The target is a DUF4304 domain-containing protein from Oscillospiraceae.

Target sequence: MEKSIEEVVGELLHGDIQQIAKELVAYLRTNGMDFEPGKGYWEDQLYWMVKYQGEYICYILVNGTGDEEKFAPFTVWSDDSNSAWYKDFPLDEAMKELAWKHVDFCENCGGSCSPGKSKIIFGREFHRVCRTTMRFINPDLMELACIKKMVEIRKKDVLKGFSKIYTG

Starting minibinder sequence: GVRELEAEKARLERRYAELERELERLRAAREAAGGRNYPVLNEAIRDTEYRMIRVEPHILSAERDIRIGLYQNALANEQRNQ

Here is the predicted structure of the unmutated complex.
Amino acid sequence: MEKSIEEVVGELLHGDIQQIAKELVAYLRTNGMDFEPGKGYWEDQLYWMVKYQGEYICYILVNGTGDEEKFAPFTVWSDDSNSAWYKDFPLDEAMKELAWKHVDFCENCGGSCSPGKSKIIFGREFHRVCRTTMRFINPDLMELACIKKMVEIRKKDVLKGFSKIYTG
Amino acid sequence: GVRELEAEKARLERRYAELERELERLRAAREAAGGRNYPVLNEAIRDTEYRMIRVEPHILSAERDIRIGLYQNALANEQRNQ
């Protein structure tokens, strides 16, 4: 039997990070997202691909290893399918600065896309950016707000991309 | 172009398969060790699992980009034929 992300968050996370994860998961459910477990069975690392209308929005890892120095309990990555939309989305300066601090740079994780790509993110150019444009490790409440904005942008990308594909 | 994206997806899939084989070897080694070196072997297993988790979104992104590229090529061909 596969455990839901809600069950895993409740069982494996604790304290402030558990509450942040619960809030993010509830937000995603309310916004019409589905959670697809990763293809492999991972012993202590439980992974979900978050989808909206069949398109990937972000990726969530919950880590129950207990070795928090090496494996963060909760990590969220954005999906890079429509990174061009980051260029023009209106965002206040504080949120832009927070997002810029979470740009996910290439770590040579095994993909052949090394050393990453140059991207313009909310008006600023970054080099060596991973396909999962942003990464949030053990997010706090302000970072949670940033994740929600990222999800909003991706949701709008999916809706606009659907329209463009079918009306073209 | 789409051919380049298909080659990228294939490279990522080969990398994922390599990691799967490595994970299988590490798990077999842990089973054979009977408790010896469990912290070292567990760390290697977790690192390998993490690497597989990190590769998967790249495969999905390549699949999406191929779909978009095929659509854009079809649109461009239609415009030229009009």

All structures and binding changes described here are computational predictions, not experimental observations.

The first trial introduces I45E and L60F into helix 2 of the starting design, the initial parent. Ile45 has no steady target contact, while Leu60 rests against target Met49 and Tyr56. In the model, the pair seems inconsequential for binding, and the parent is kept. Glu45 stays off the interface, and Phe60 additionally reaches target Tyr59. This hydrophobic patch apparently accepts a larger ring without rewarding it.

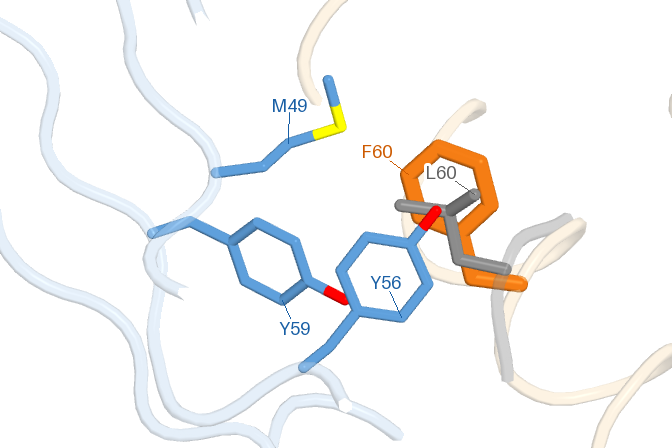
L60F beside target Met49, Tyr56 and Tyr59, with the old side chain gray, the new one orange and target residues blue. These views use one predicted model apiece and draw its polar contacts as dashes; the text counts only contacts that most of the models share.

Trial 2 combines E56H and L75E, both in helix 2. Glu56 hydrogen-bonds to the backbone of target Lys39 and touches Lys39 and Met49, whereas Leu75 makes no lasting contact. The variant's affinity is estimated to be higher than the parent's, and it becomes the new parent. His56 hydrogen-bonds to target Tyr47 and lies against Tyr47 and Met49. A polar ring plausibly suits these neighbors better than a carboxylate, although the noncontacting Glu75 may also contribute.

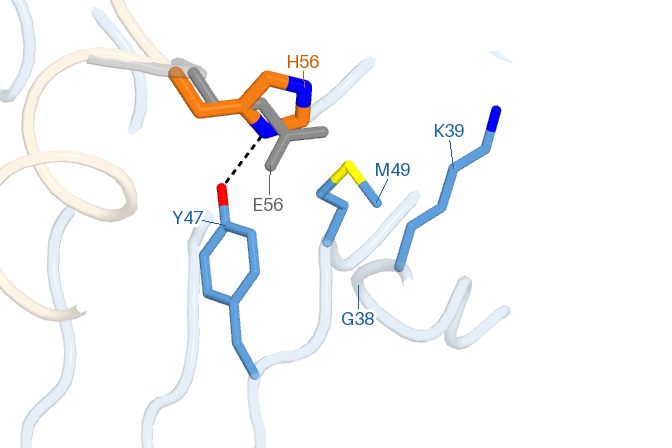
E56H with target Gly38, Lys39, Tyr47 and Met49.

Trial 3 tests E24M in helix 1 with L60A. Glu24 is off the interface, and Leu60 now contacts target Met49, Tyr56 and Tyr59. One would expect this variant to bind more weakly than the parent, which is retained. Met24 only grazes target Tyr41, and Ala60 keeps Tyr56 alone. A methyl group is probably too small to cover the patch.

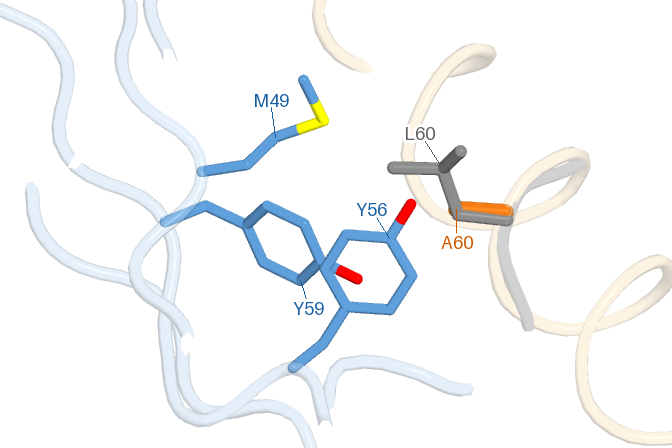
L60A with target Met49, Tyr56 and Tyr59.

Trial 4 makes E49D and I53T in helix 2. Glu49 touches target Trp42 and hydrogen-bonds to Gln45, while Ile53 sits among target Trp42, Gln45, Tyr47 and Trp77. These substitutions appear strongly unfavorable to predicted binding and are discarded. Asp49 preserves both interactions and adds target Tyr41, but Thr53 retains only Tyr47. The likelier cause is thus the smaller, more polar side chain at 53, in an aromatic cluster suited to a hydrocarbon.

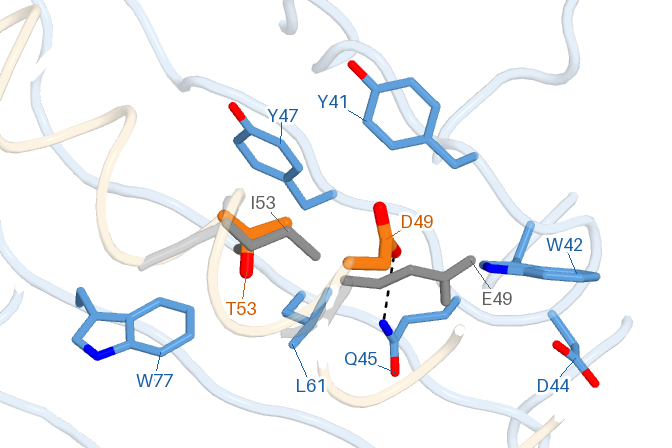
E49D and I53T among target Tyr41, Trp42, Gln45, Tyr47 and Trp77.

Trial 5 pairs R46L with D47L in helix 2. Arg46 forms a salt bridge with target Asp44, touches Thr65 and Phe71, and hydrogen-bonds through its backbone to Gln45. Asp47 brushes target Phe71. The estimated affinity is close to that of the parent, which stays. Leu46 gives up the salt bridge but keeps the other contacts and leans on target Gln45, while Leu47 meets Phe71. Added nonpolar contact may offset the lost charge pair.

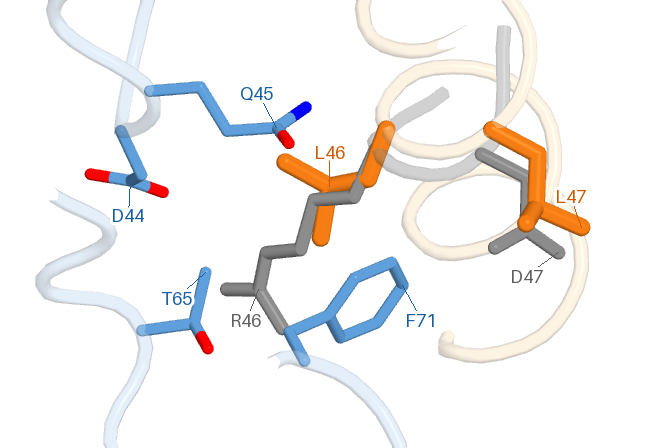
R46L and D47L with target Asp44, Gln45, Thr65 and Phe71.

Trial 6 introduces R30K in helix 1 and E49R. Arg30 forms a salt bridge with target Glu43, and Glu49 lies near that same acid while engaging target Trp42 and Gln45. The variant is expected to bind less tightly than the parent and is not kept. Lys30 has no stable partner. Arg49 keeps Trp42 and trades the Gln45 hydrogen bond for a salt bridge with target Asp44, which binder Arg46 loses. The new arginine may merely displace an existing interaction.

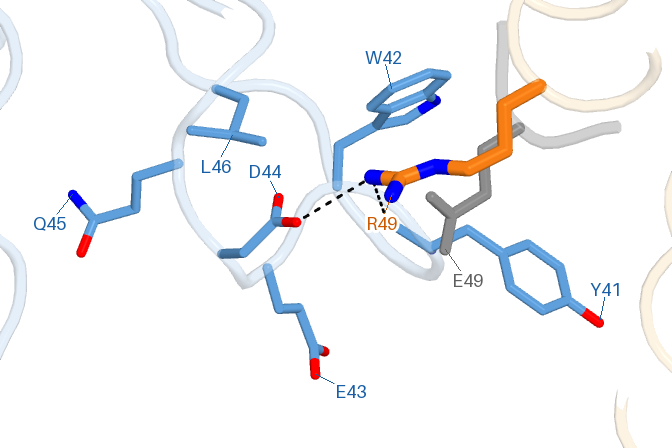
E49R with target Trp42, Glu43, Asp44 and Gln45.

Trial 7 combines E43G and L60M in helix 2. Binder Glu43 forms a salt bridge with target Lys70 and touches Phe71, while Leu60 covers target Met49, Tyr56 and Tyr59. The pair seems highly detrimental to modelled binding, so the parent stands. Gly43 loses its target contacts, and Met60 holds only Tyr56. Either loss could matter, and glycine may also loosen the helix.

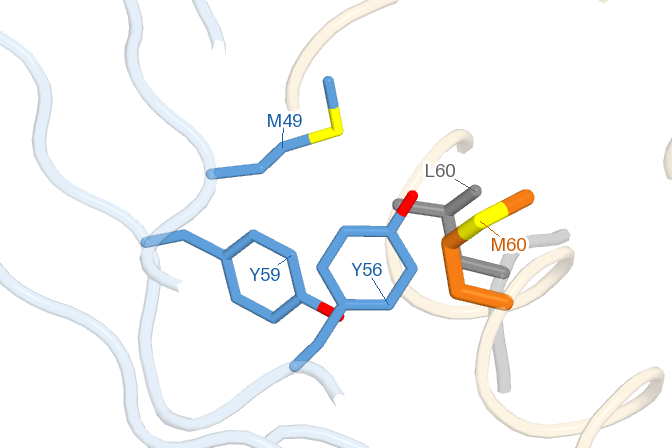
L60M with target Met49, Tyr56 and Tyr59.

Trial 8 tests R27H in helix 1 and R54D in helix 2. Arg27 hydrogen-bonds to the backbone of target Tyr41. Arg54 forms salt bridges with target Asp104 and Glu107, hydrogen-bonds to Thr132 and rests on Trp77, close to Arg135. Affinity is estimated to be far below the parent's, and the variant is dropped. His27 still hydrogen-bonds to Tyr41. Asp54 pairs with Arg135 and hydrogen-bonds to Trp77, but these interactions probably cannot replace those of a long cation reaching the target's acids.

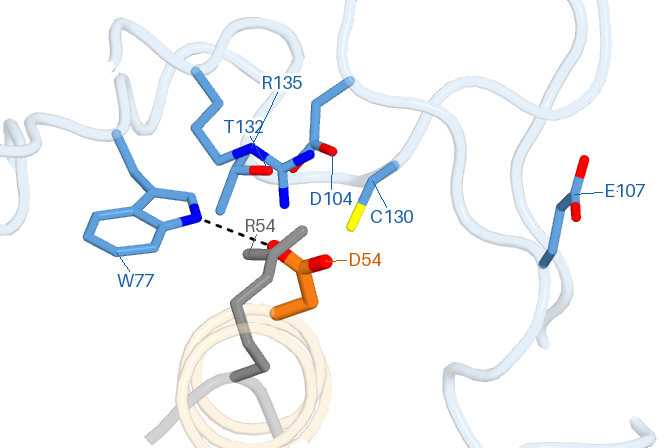
R54D with target Trp77, Asp104, Glu107, Thr132 and Arg135.

Trial 9 makes R54Q and P57D in helix 2. Arg54 holds the network just described, and Pro57 lies against target Tyr59 and Thr132. One would predict much weaker binding than for the parent, which is retained. The variant cannot be placed on the target reliably, so its contacts are unknown. Removing the positive charge at 54 and putting an acid beside an aromatic surface could both be costly.

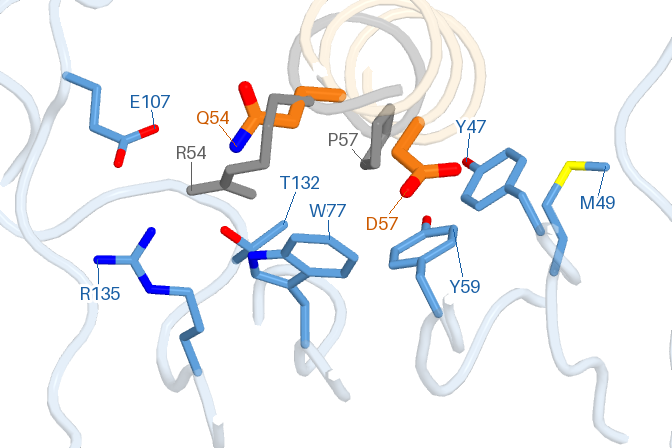
R54Q and P57D, with the variant overlaid on the parent's pose, near target Tyr59, Trp77, Glu107 and Thr132.

Trial 10 pairs R27E with H58W in helix 2. Arg27 donates its hydrogen bond to the target Tyr41 backbone, and His58 touches target Cys109 and Arg131. In the parent, these substitutions seem very unfavorable to computed binding, and neither is kept. Glu27 merely skims target Trp42. Trp58 adds target Cys130, but binder Met52 loses target Trp42 and binder Leu60 loses target Tyr59. The bulky indole may shift the helix, and glutamate cannot replace arginine as a donor.

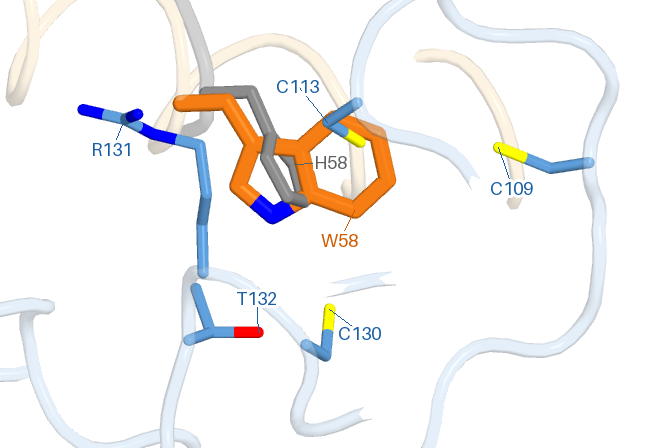
H58W with target Cys109, Cys113, Cys130 and Arg131.

Trial 11 introduces E8D and L12I in helix 1. Glu8 hydrogen-bonds to target Ser112 and touches Cys113, while Leu12 rests on target Gly111. The estimated affinity roughly matches the parent's, and the parent remains. Asp8 instead forms a salt bridge with target Arg131, and Ile12 only lightly contacts Gly111 and Ser112. Contacts along this target loop appear to be exchangeable.

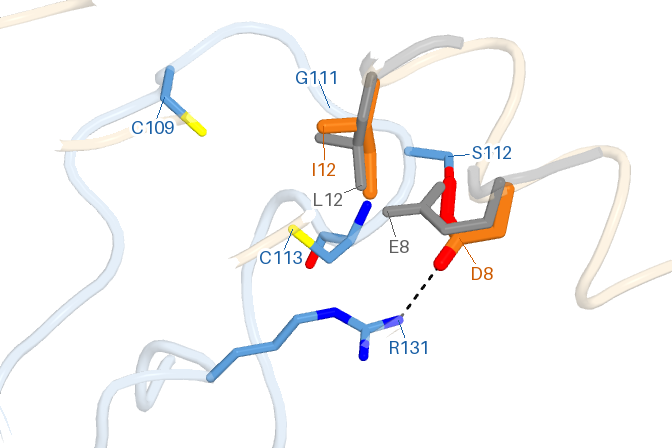
E8D and L12I with target Gly111, Ser112, Cys113 and Arg131.

Trial 12 combines A62V and Q79R in helix 2, where neither original residue steadily contacts the target. One would expect tighter binding than with the parent, and both substitutions are carried forward. Val62 reaches target Arg131, whereas Arg79 stays clear of the interface. The larger valine plausibly adds nonpolar contact along the arginine side chain, though its effect is not isolated.

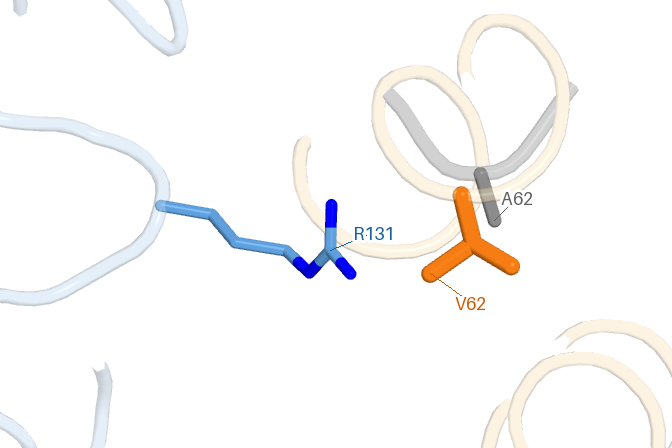
A62V beside target Arg131.

Trial 13 tests I45Y and R64P in helix 2. Ile45 grazes target Glu43. Arg64 forms a salt bridge with target Asp79 and hydrogen-bonds to the Asp80 backbone, near Arg154. The pair appears severely unfavorable to predicted binding and is rejected. Tyr45 remains marginal, and Pro64 touches only target Asn82. Proline removes the polar links and, lacking a backbone NH, probably also distorts the helix.

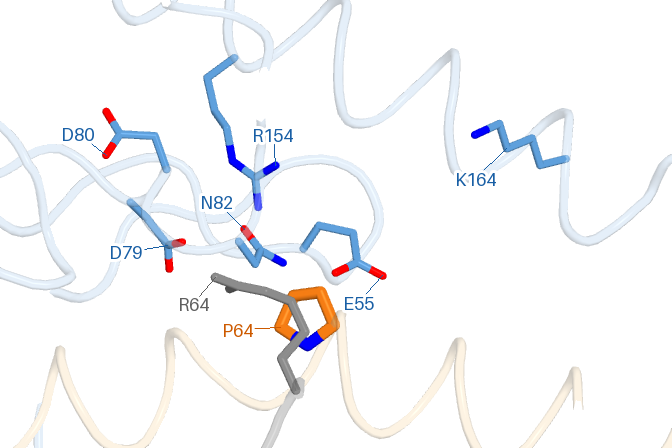
R64P with target Asp79, Asp80, Asn82 and Arg154.

Trial 14 makes L41F and H56N in helix 2. Leu41 lacks a steady contact, while His56 hydrogen-bonds to target Tyr47 and touches Met49. The variant's affinity is estimated to be lower than the parent's, so it is set aside. Phe41 remains off the interface, and Asn56 keeps the hydrogen bond but loses Met49. This suggests that the histidine ring matters for its packing as well as its polarity.

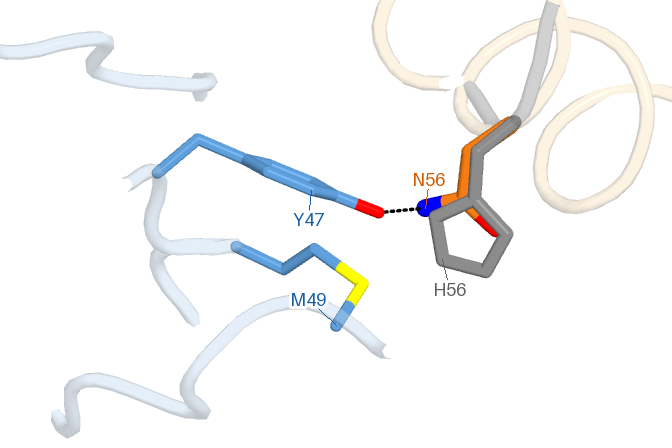
H56N with target Tyr47 and Met49.

Trial 15 pairs N37G with P57M in helix 2. Asn37 has no persistent target contact, and Pro57 touches target Tyr59 and Thr132. The variant would be expected to bind more tightly than the parent and replaces it. Gly37 is also noncontacting. Met57 keeps Tyr59 and exchanges Thr132 for target Trp77, while binder Leu23 gains target Trp42. Methionine likely fits the aromatic surface well and may regularize the helix, although a contribution from Gly37 cannot be excluded.

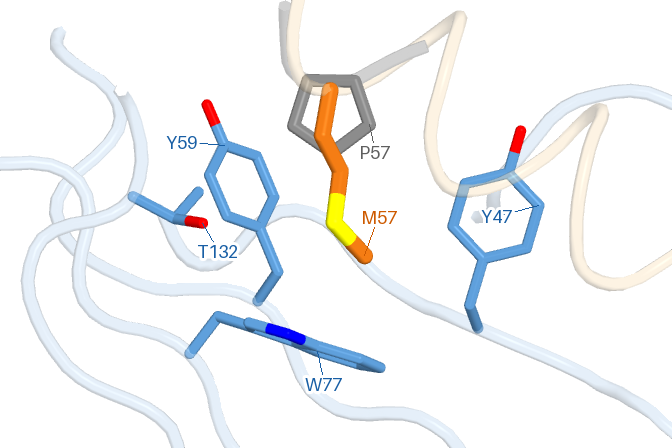
P57M with target Tyr47, Tyr59, Trp77 and Thr132.

This variant is the best design overall, carrying N37G, E56H, P57M, A62V, L75E and Q79R. It is predicted to bind far better than the starting design, with a confidently modelled interface.

Final sequence: GVRELEAEKARLERRYAELERELERLRAAREAAGGRGYPVLNEAIRDTEYRMIRVHMHILSVERDIRIGLYQNAEANERRNQ

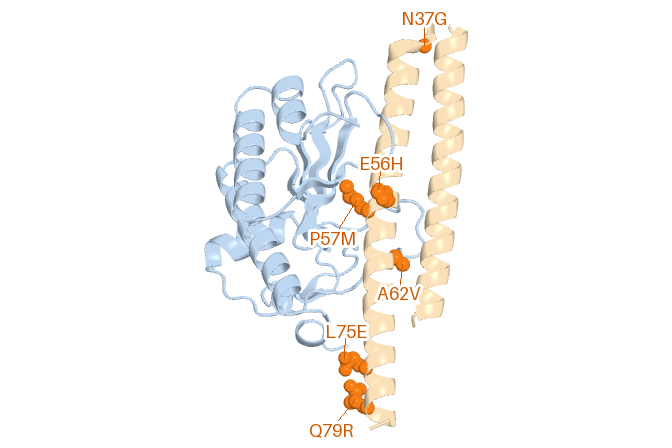
The final complex, with the target pale blue, the binder pale orange and side chains that differ from the start as orange spheres.

The predictions favor an interface carried mainly by binder helix 2, with the caveat that every substitution was tested in a pair. Its center calls for hydrophobic side chains: Ile53 against target Trp42 and Tyr47, Met57 against target Tyr59 and Trp77, and leucine or phenylalanine at 60 against target Met49, Tyr56 and Tyr59. Histidine at 56 supplies both packing and a hydrogen bond to target Tyr47, and valine at 62 adds contact with target Arg131.

Around this center, the models favor complementary charges: Arg54 facing target Asp104 and Glu107, Arg64 facing target Asp79, and Glu43 facing target Lys70. Binder positions 8, 12, 46 and 47 appear more tolerant. The changes to avoid, on these predictions, are those that shrink the central side chains, put an acid at 57, remove the peripheral charges at 43, 54 or 64, crowd position 58, or introduce proline or glycine along the contacting stretch of helix 2.